The target is an ANTAR domain-containing protein from Pseudonocardia.

Target sequence: MNAHERRRLAALRTDRETVLAAAARLRHEAVQAHYAGLARPEMAFGLASVLELLAMRIADQQPDVRAHVVRVAREMTGDGMDRPSVRRTRRR

Starting nanobody, numbered sequentially along the chain: QLQLVESGGGLVQAGGSMRLSCAASGSLSNSLDGWHRQAPGKQRELVAAIYGGSTVYDDSVKGRFTISRDNTKNTVYLQMNSLKVEDTAVYYCARGPLSRGGKVYWGQGTQVTVSS

The predicted pose of the binder on its target:
Amino acid sequence: MNAHERRRLAALRTDRETVLAAAARLRHEAVQAHYAGLARPEMAFGLASVLELLAMRIADQQPDVRAHVVRVAREMTGDGMDRPSVRRTRRR
Amino acid sequence: QLQLVESGGGLVQAGGSMRLSCAASGSLSNSLDGWHRQAPGKQRELVAAIYGGSTVYDDSVKGRFTISRDNTKNTVYLQMNSLKVEDTAVYYCARGPLSRGGKVYWGQGTQVTVSS
Repeated sequence: MNAHERRRLAALRTDRETVLAAAARLRHEAVQAHYAGLARPEMAFGLASVLELLAMRIADQQPDVRAHVVRVAREMTGDGMDRPSVRRTRRR
Repeated sequence: QLQLVESGGGLVQAGGSMRLSCAASGSLSNSLDGWHRQAPGKQRELVAAIYGGSTVYDDSVKGRFTISRDNTKNTVYLQMNSLKVEDTAVYYCARGPLSRGGKVYWGQGTQVTVSS
């Protein structure tokens, strides 16, 4: 396996783990809400299962779909969290 | 009417291990089963839960505690390793369907005391 293939496989493993972490966070919050009597945890567990299936097939996703799923997953786990009142400034 | 029987609590030295059990008097299928704990003066907090093959752990116990279920005995277990003084609490099991409006059944609790 050459260096290019090694780097590609490592990136895919990172993306898979990112999506799996989001599924785990979703299950954790659903359990807490369920015991507090607040939510419909069966829906959250269903969505977590979809994320797990996407993670298992992460290499099969179109690049744009994979990037979007990973971006959402990072926000669910707080890796990309911004303060609610602050926007990033962009160069034009 | 479902009754839960917790067992396995007691006194243990820090660094030690202990296993809690929670048996149900009636059949439970597709249930969310879990353990909570409440230390004196603190709110009850989720420790671990299991639904089907999926498990959930509080960050403070990850890598030290393991929840498991034996469907033939209708019993859920909490294996606690590398125990710390801060794990001292009354441990409650909670079991019931993972659904809106599903009744959650609670055990009466078992004391776990970790001494230094």

All structures and binding outcomes here are computed predictions rather than measurements.

Q: In the binder's CDR2, S54 rests against target R27 and hydrogen-bonds to it. What does S54I do?

A: The modelled interface improves, and this design becomes the incumbent, the one to build on. I54 gives up the hydrogen bond but touches both R27 and target F45, while binder V56 gains contact with target V31 and F45. Covering these hydrophobic side chains probably outweighs the lost bond.

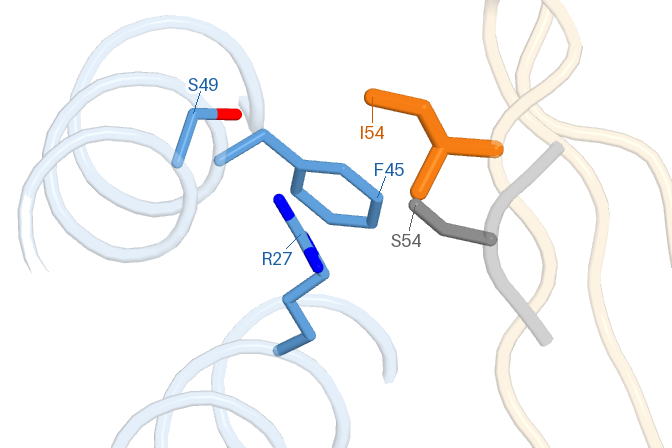
S54I beside target R27, F45 and S49, with the old side chain gray, the new one orange and target residues blue. Dashes in these pictures mark polar contacts in a single prediction; the description keeps to bonds found in a majority of the models.

Q: The backbone of binder G34, in CDR1, hydrogen-bonds to target Y35. How does G34M fare?

A: It is predicted to destabilize the complex severely, and no reliable binding pose emerges. Glycine has no side chain, so there may simply be no room for methionine this close to Y35.

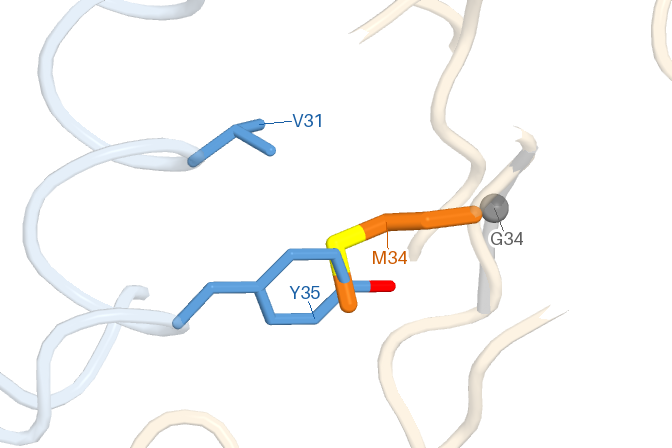
G34M laid onto the incumbent's pose, near target V31 and Y35.

Q: Binder D58, in CDR2, hydrogen-bonds to target H28. What happens with D58N?

A: The modelled interface deteriorates sharply. N58 makes no consistent contact, and binder Y51 loses its contact with target P41. Asparagine is nearly the same size as aspartate, which suggests that the negatively charged carboxylate is what suits the histidine.

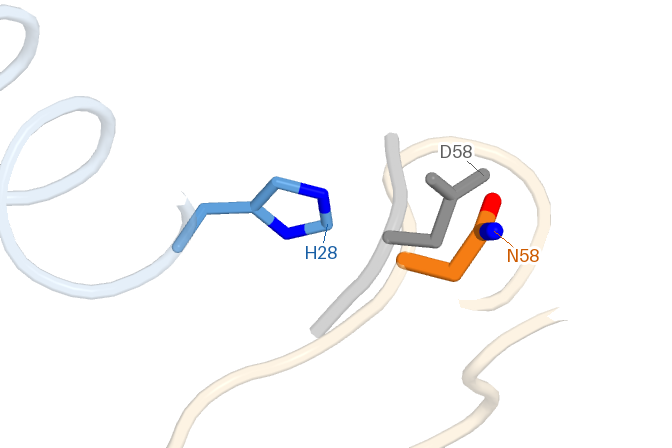
D58N beside target H28.

Q: In CDR3, binder L98 only grazes target R40. What comes of L98I?

A: The mutation is predicted to destabilize the complex greatly, leaving the nanobody's placement uncertain. Isoleucine branches closer to the backbone and might alter the loop, but leucine's faint contact does not explain so large an effect.

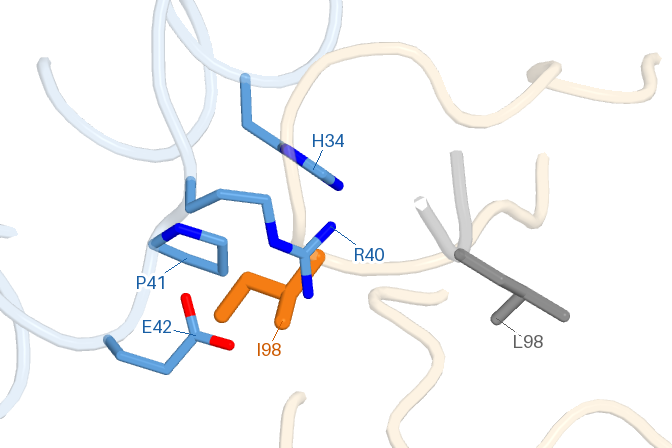
L98I laid onto the incumbent's pose, near target H34, R40, P41 and E42.

Q: Binder Y51, in CDR2, lies against target P41, E42 and F45. What is the effect of Y51N?

A: The modelled interface deteriorates badly, with no dependable pose. A short, polar asparagine probably cannot replace the broad surface that an aromatic ring offers to proline and phenylalanine.

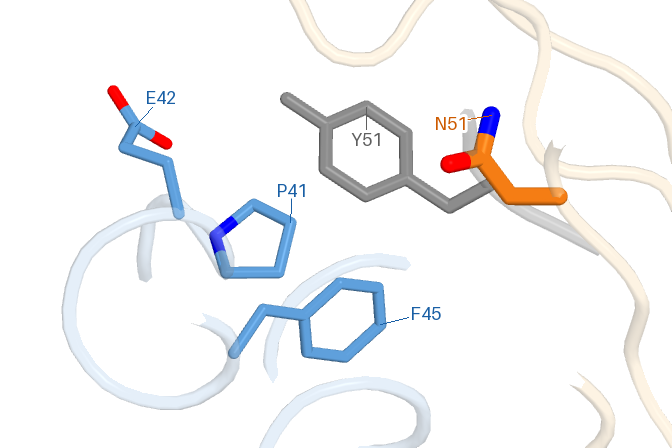
Y51N with target P41, E42 and F45.

Q: Binder P97, in CDR3, sits against target H34 and makes a backbone hydrogen bond to target R40. What about P97L?

A: Strong destabilization of the complex is predicted. L97 has no stable contact with the target, and binder Y51 loses target P41. New contacts from binder L98 to P41 and binder V104 to H34 do not compensate. Proline's rigid ring may hold the loop in a shape that fits this surface.

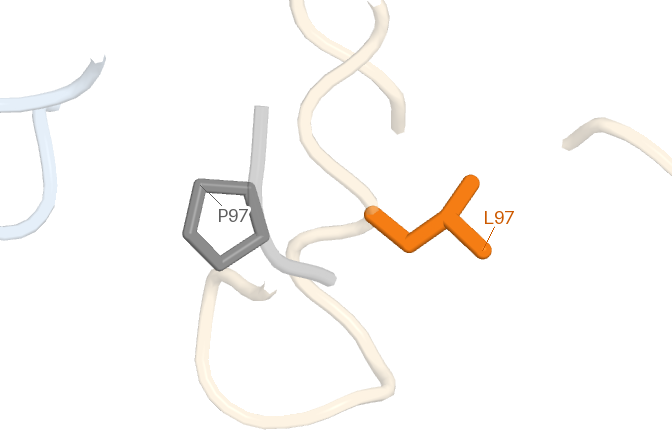
P97L, with the earlier binder laid onto the new pose.

Q: Back at binder Y51, which touches target P41, E42 and F45, how does Y51L compare with the incumbent?

A: The modelled interface deteriorates. L51 keeps only F45, and binder P97 loses target H34 and R40, although binder L98 picks up P41 and E42. Taken with Y51N, this suggests that a hydrophobic side chain does part of the job, while tyrosine's reach does more.

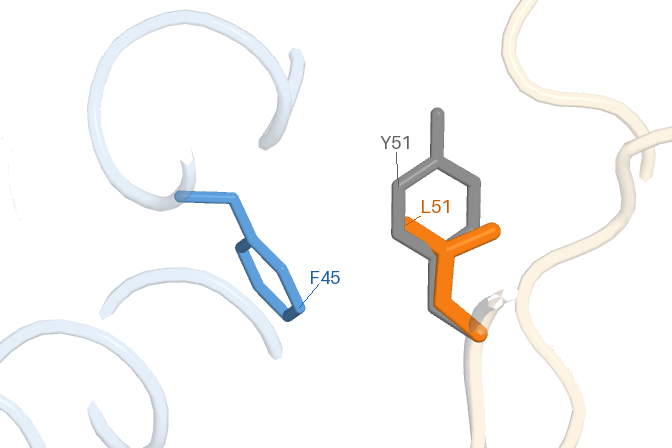
Y51L beside target F45, with the earlier binder laid onto the new pose.

Q: P97S puts a small polar residue where the binder's proline meets target H34 and R40. What follows?

A: The complex is predicted to be heavily destabilized, and the pose becomes unreliable. With leucine and serine both faring poorly, the likely common cause is the loss of proline's backbone constraint.

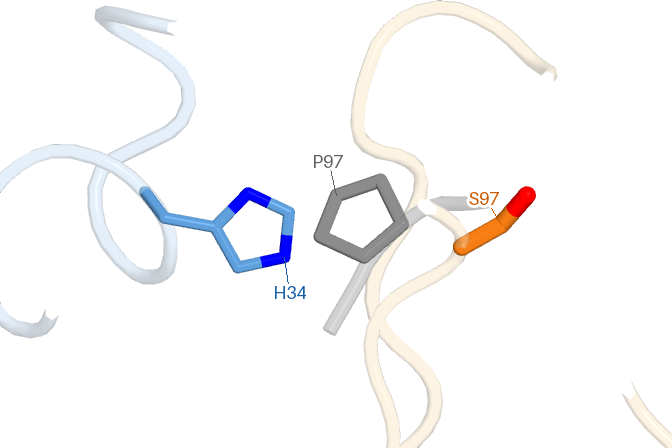
P97S beside target H34.

Q: Binder A49, in CDR2, contacts target V31, while binder L98 brushes target R40. What does A49L+L98F do?

A: The modelled interface deteriorates steeply, and no convincing arrangement is found. Leucine may crowd V31, or phenylalanine may disturb CDR3. This design cannot separate the two.

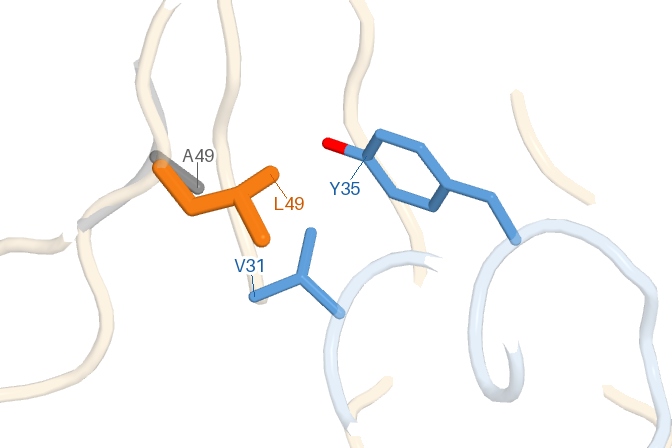
A49L laid onto the incumbent's pose, near target V31 and Y35.

Q: Target Y35 is touched lightly by binder D33 in CDR1 and more fully by binder V104 in CDR3. How does D33P+V104T fare?

A: The pair is predicted to stabilize the complex and joins S54I in the incumbent. P33 still only skims Y35, whereas T104 keeps valine's packing and adds a hydrogen bond to the Y35 backbone. Elsewhere, binder Y51 gains a hydrogen bond to target E42, and binder G101 pairs backbone to backbone with target G37, though binder L32 loses target F45.

Threonine has roughly valine's shape plus a hydroxyl, a plausible match for a spot offering both a ring and polar backbone. Proline may also stiffen CDR1, so neither mutation can take the credit alone.

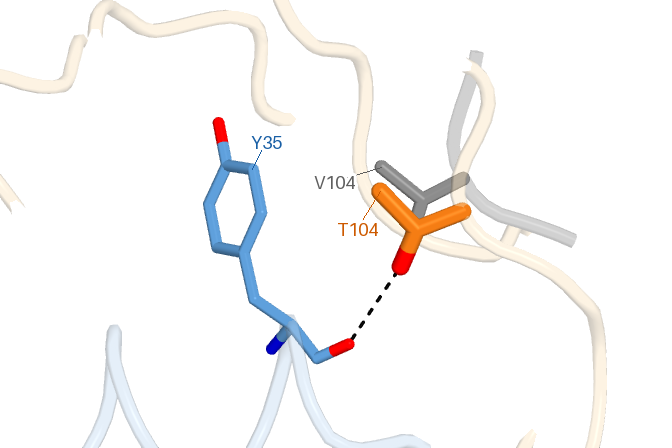
V104T beside target Y35.

Q: In CDR2, binder Y57 just reaches target H28, and binder D58 hydrogen-bonds to it. What happens with Y57H+D58Y?

A: The modelled interface deteriorates. H57 makes a backbone hydrogen bond to H28 and Y58 leans against it, but the aspartate's bond is gone. As with D58N, the missing carboxylate is a likely cause, though Y57H may contribute.

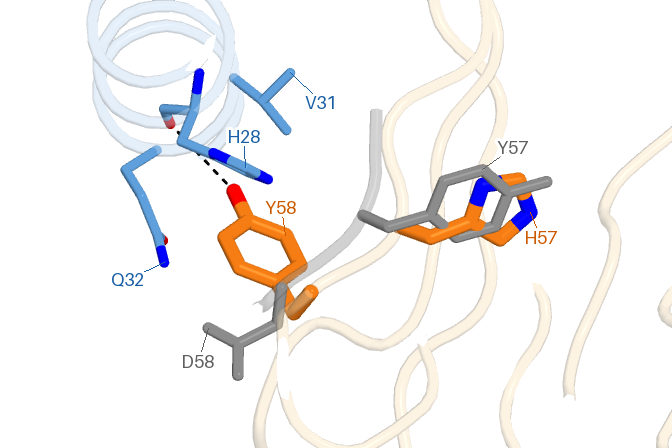
Y57H+D58Y with target H28, V31 and Q32.

Q: Binder G96, in CDR3, makes glancing contact with target H34 and Y35. What does G96D bring?

A: It is predicted to destabilize the complex drastically, with no trustworthy pose. Aspartate may force a charge into a tight space, or the loop may need a backbone shape that glycine adopts more easily.

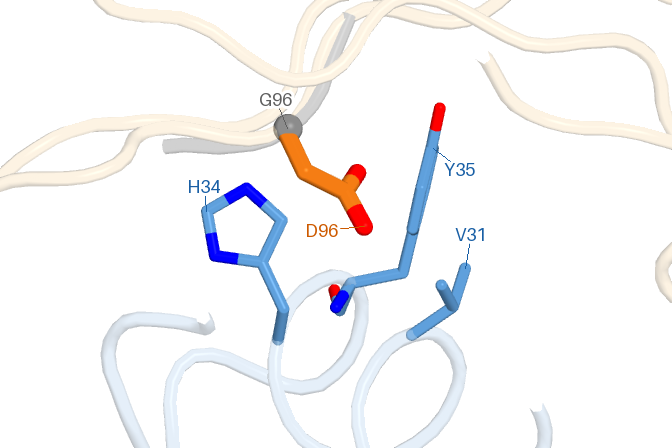
G96D laid onto the incumbent's pose, near target V31, H34 and Y35.

Q: Binder A49 rests on target V31, and binder Y57 grazes target H28. What is the result of A49F+Y57E?

A: The modelled interface deteriorates greatly, and the nanobody cannot be placed with confidence. Both designs that enlarge A49 fare badly, hinting at limited room beside V31, but each carries a second mutation that could be responsible.

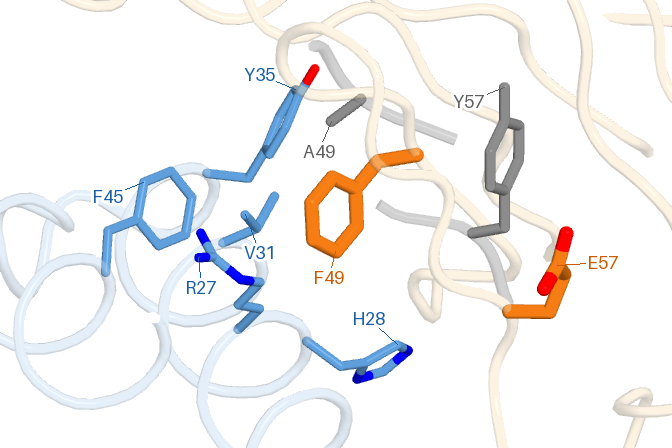
A49F+Y57E with target R27, H28, V31, Y35 and F45.

Q: In CDR1, binder L32 touches target V31, H34, Y35 and P41, and its backbone hydrogen-bonds to Y35. What about L32M?

A: The modelled interface improves, and L32M is carried into the incumbent. M32 keeps all those contacts and also reaches target F45, while binder P33 gains a backbone hydrogen bond to Y35. Methionine's longer, flexible chain probably spans this largely hydrophobic patch better than branched leucine does.

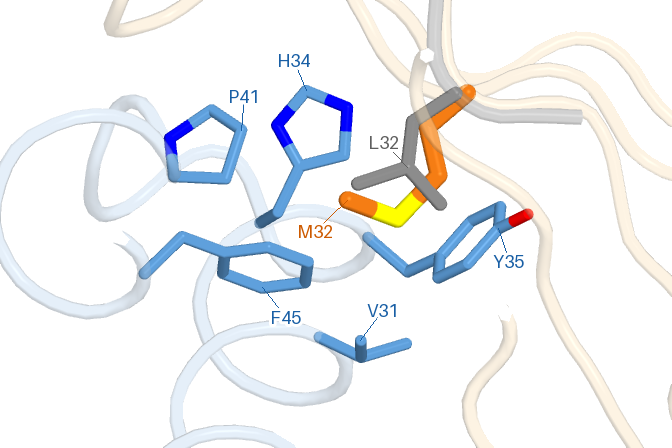
L32M among target V31, H34, Y35, P41 and F45.

Q: Binder G52, in CDR2, has no consistent contact with the target. What does G52R do?

A: The modelled interface is about as good as before, so the incumbent stays. R52 only brushes target E42, while binder Y51 loses its hydrogen bond and packing there. Any attraction between the opposite charges may be offset by that loss.

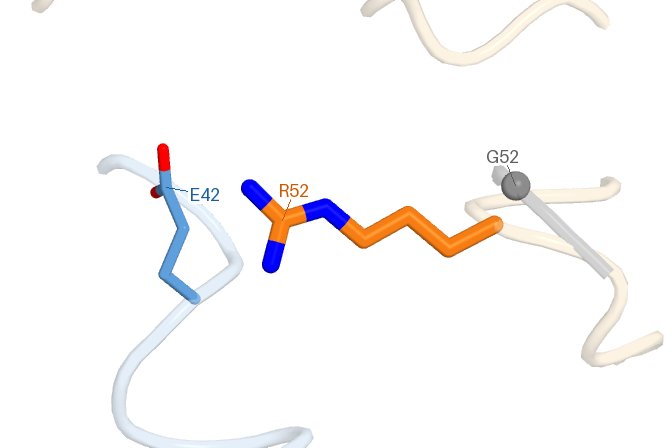
G52R beside target E42.

Q: In CDR3, binder R95 lightly touches target Y35, and binder G101 shares a backbone hydrogen bond with target G37. How does R95I+G101N fare?

A: Predicted stability is essentially unchanged, and the pair is not kept. I95 still skims Y35, while N101 has no steady partner. Hydrogen bonds from binder Y51 to target E42 and binder L98 to target R40 also disappear, as binder A49 gains contact with Y35. Those bonds may be worth little, or the new packing may compensate.

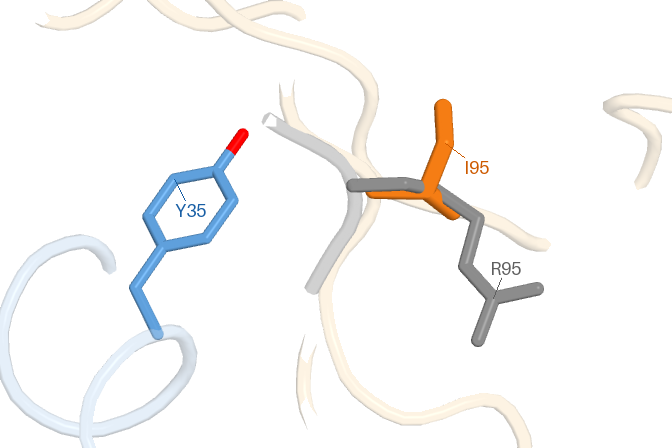
R95I beside target Y35.

Q: The backbone of binder L98 now hydrogen-bonds to target R40, and binder R100 lies against target L38, bonding to its backbone. What comes of L98V+R100G in CDR3?

A: The modelled interface holds level, leaving the incumbent in place. V98 only grazes R40, and G100 makes no lasting contact. Binder G101 loses target G37 and binder Y51 stops packing against target E42, while binder A49 gains target Y35. The contacts along this stretch of CDR3 appear replaceable.

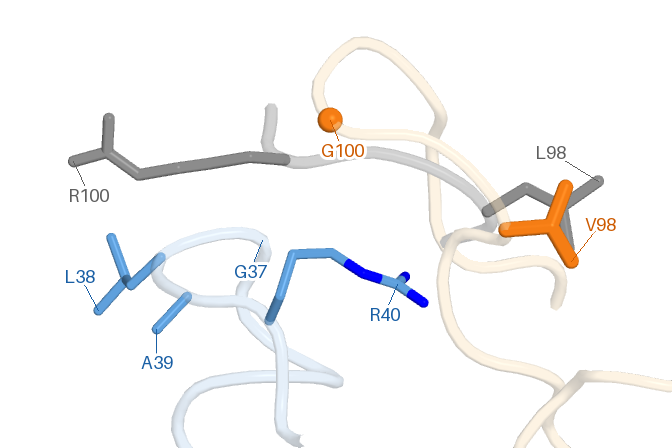
L98V+R100G with target G37, L38, A39 and R40.

Q: What does L98V do alone, at the binder residue whose backbone bonds to target R40?

A: It is predicted to leave the complex about as stable, and is not adopted. V98 barely reaches R40, and the links from binder Y51 to target E42 and binder G101 to target G37 vanish. In exchange, binder A49 meets target Y35 and binder P97 gains a backbone hydrogen bond to target H34. The similar outcome with and without R100G suggests that the arginine adds little.

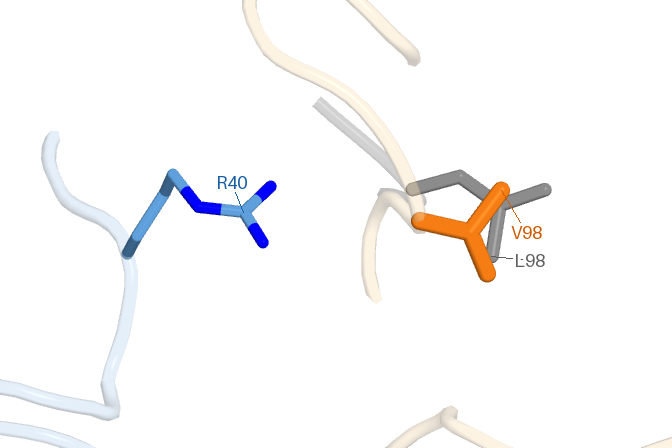
L98V beside target R40.

The best design overall is L32M+D33P+S54I+V104T: QLQLVESGGGLVQAGGSMRLSCAASGSLSNSMPGWHRQAPGKQRELVAAIYGGITVYDDSVKGRFTISRDNTKNTVYLQMNSLKVEDTAVYYCARGPLSRGGKTYWGQGTQVTVSS

Its modelled interface is greatly improved over the starting nanobody's, although confidence in that interface is only moderate.

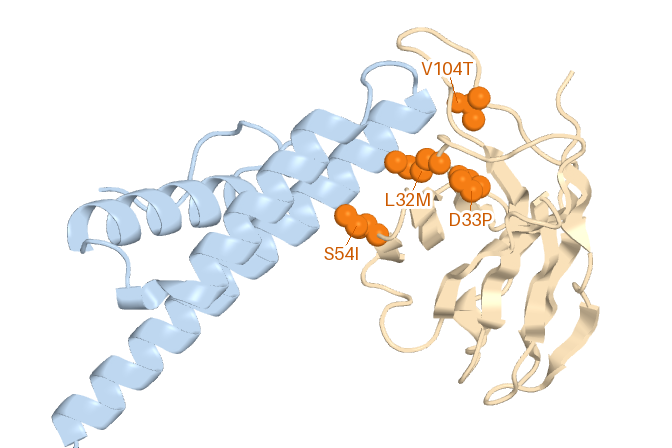
The whole final complex, with the target pale blue, the binder pale orange and the side chains of L32M+D33P+S54I+V104T as orange spheres.

The predictions favor a binder that covers target V31, Y35, P41 and F45 with well-fitted hydrophobic side chains. On the binder, that means a long, flexible M32, an aromatic Y51, and aliphatic I54 and V56. They also favor two polar partners: binder D58 for target H28, and binder T104 for the backbone of target Y35, though T104 is only tested together with P33.

The predictions argue against adding bulk at binder G34, G96 and probably A49, replacing the ring of Y51 or P97, or removing the charge of D58. Binder positions 52, 95, 100 and 101 accept the mutations tried without predicted gain. Position 98 calls for care, since valine is tolerated in one background and isoleucine is strongly disfavored in another.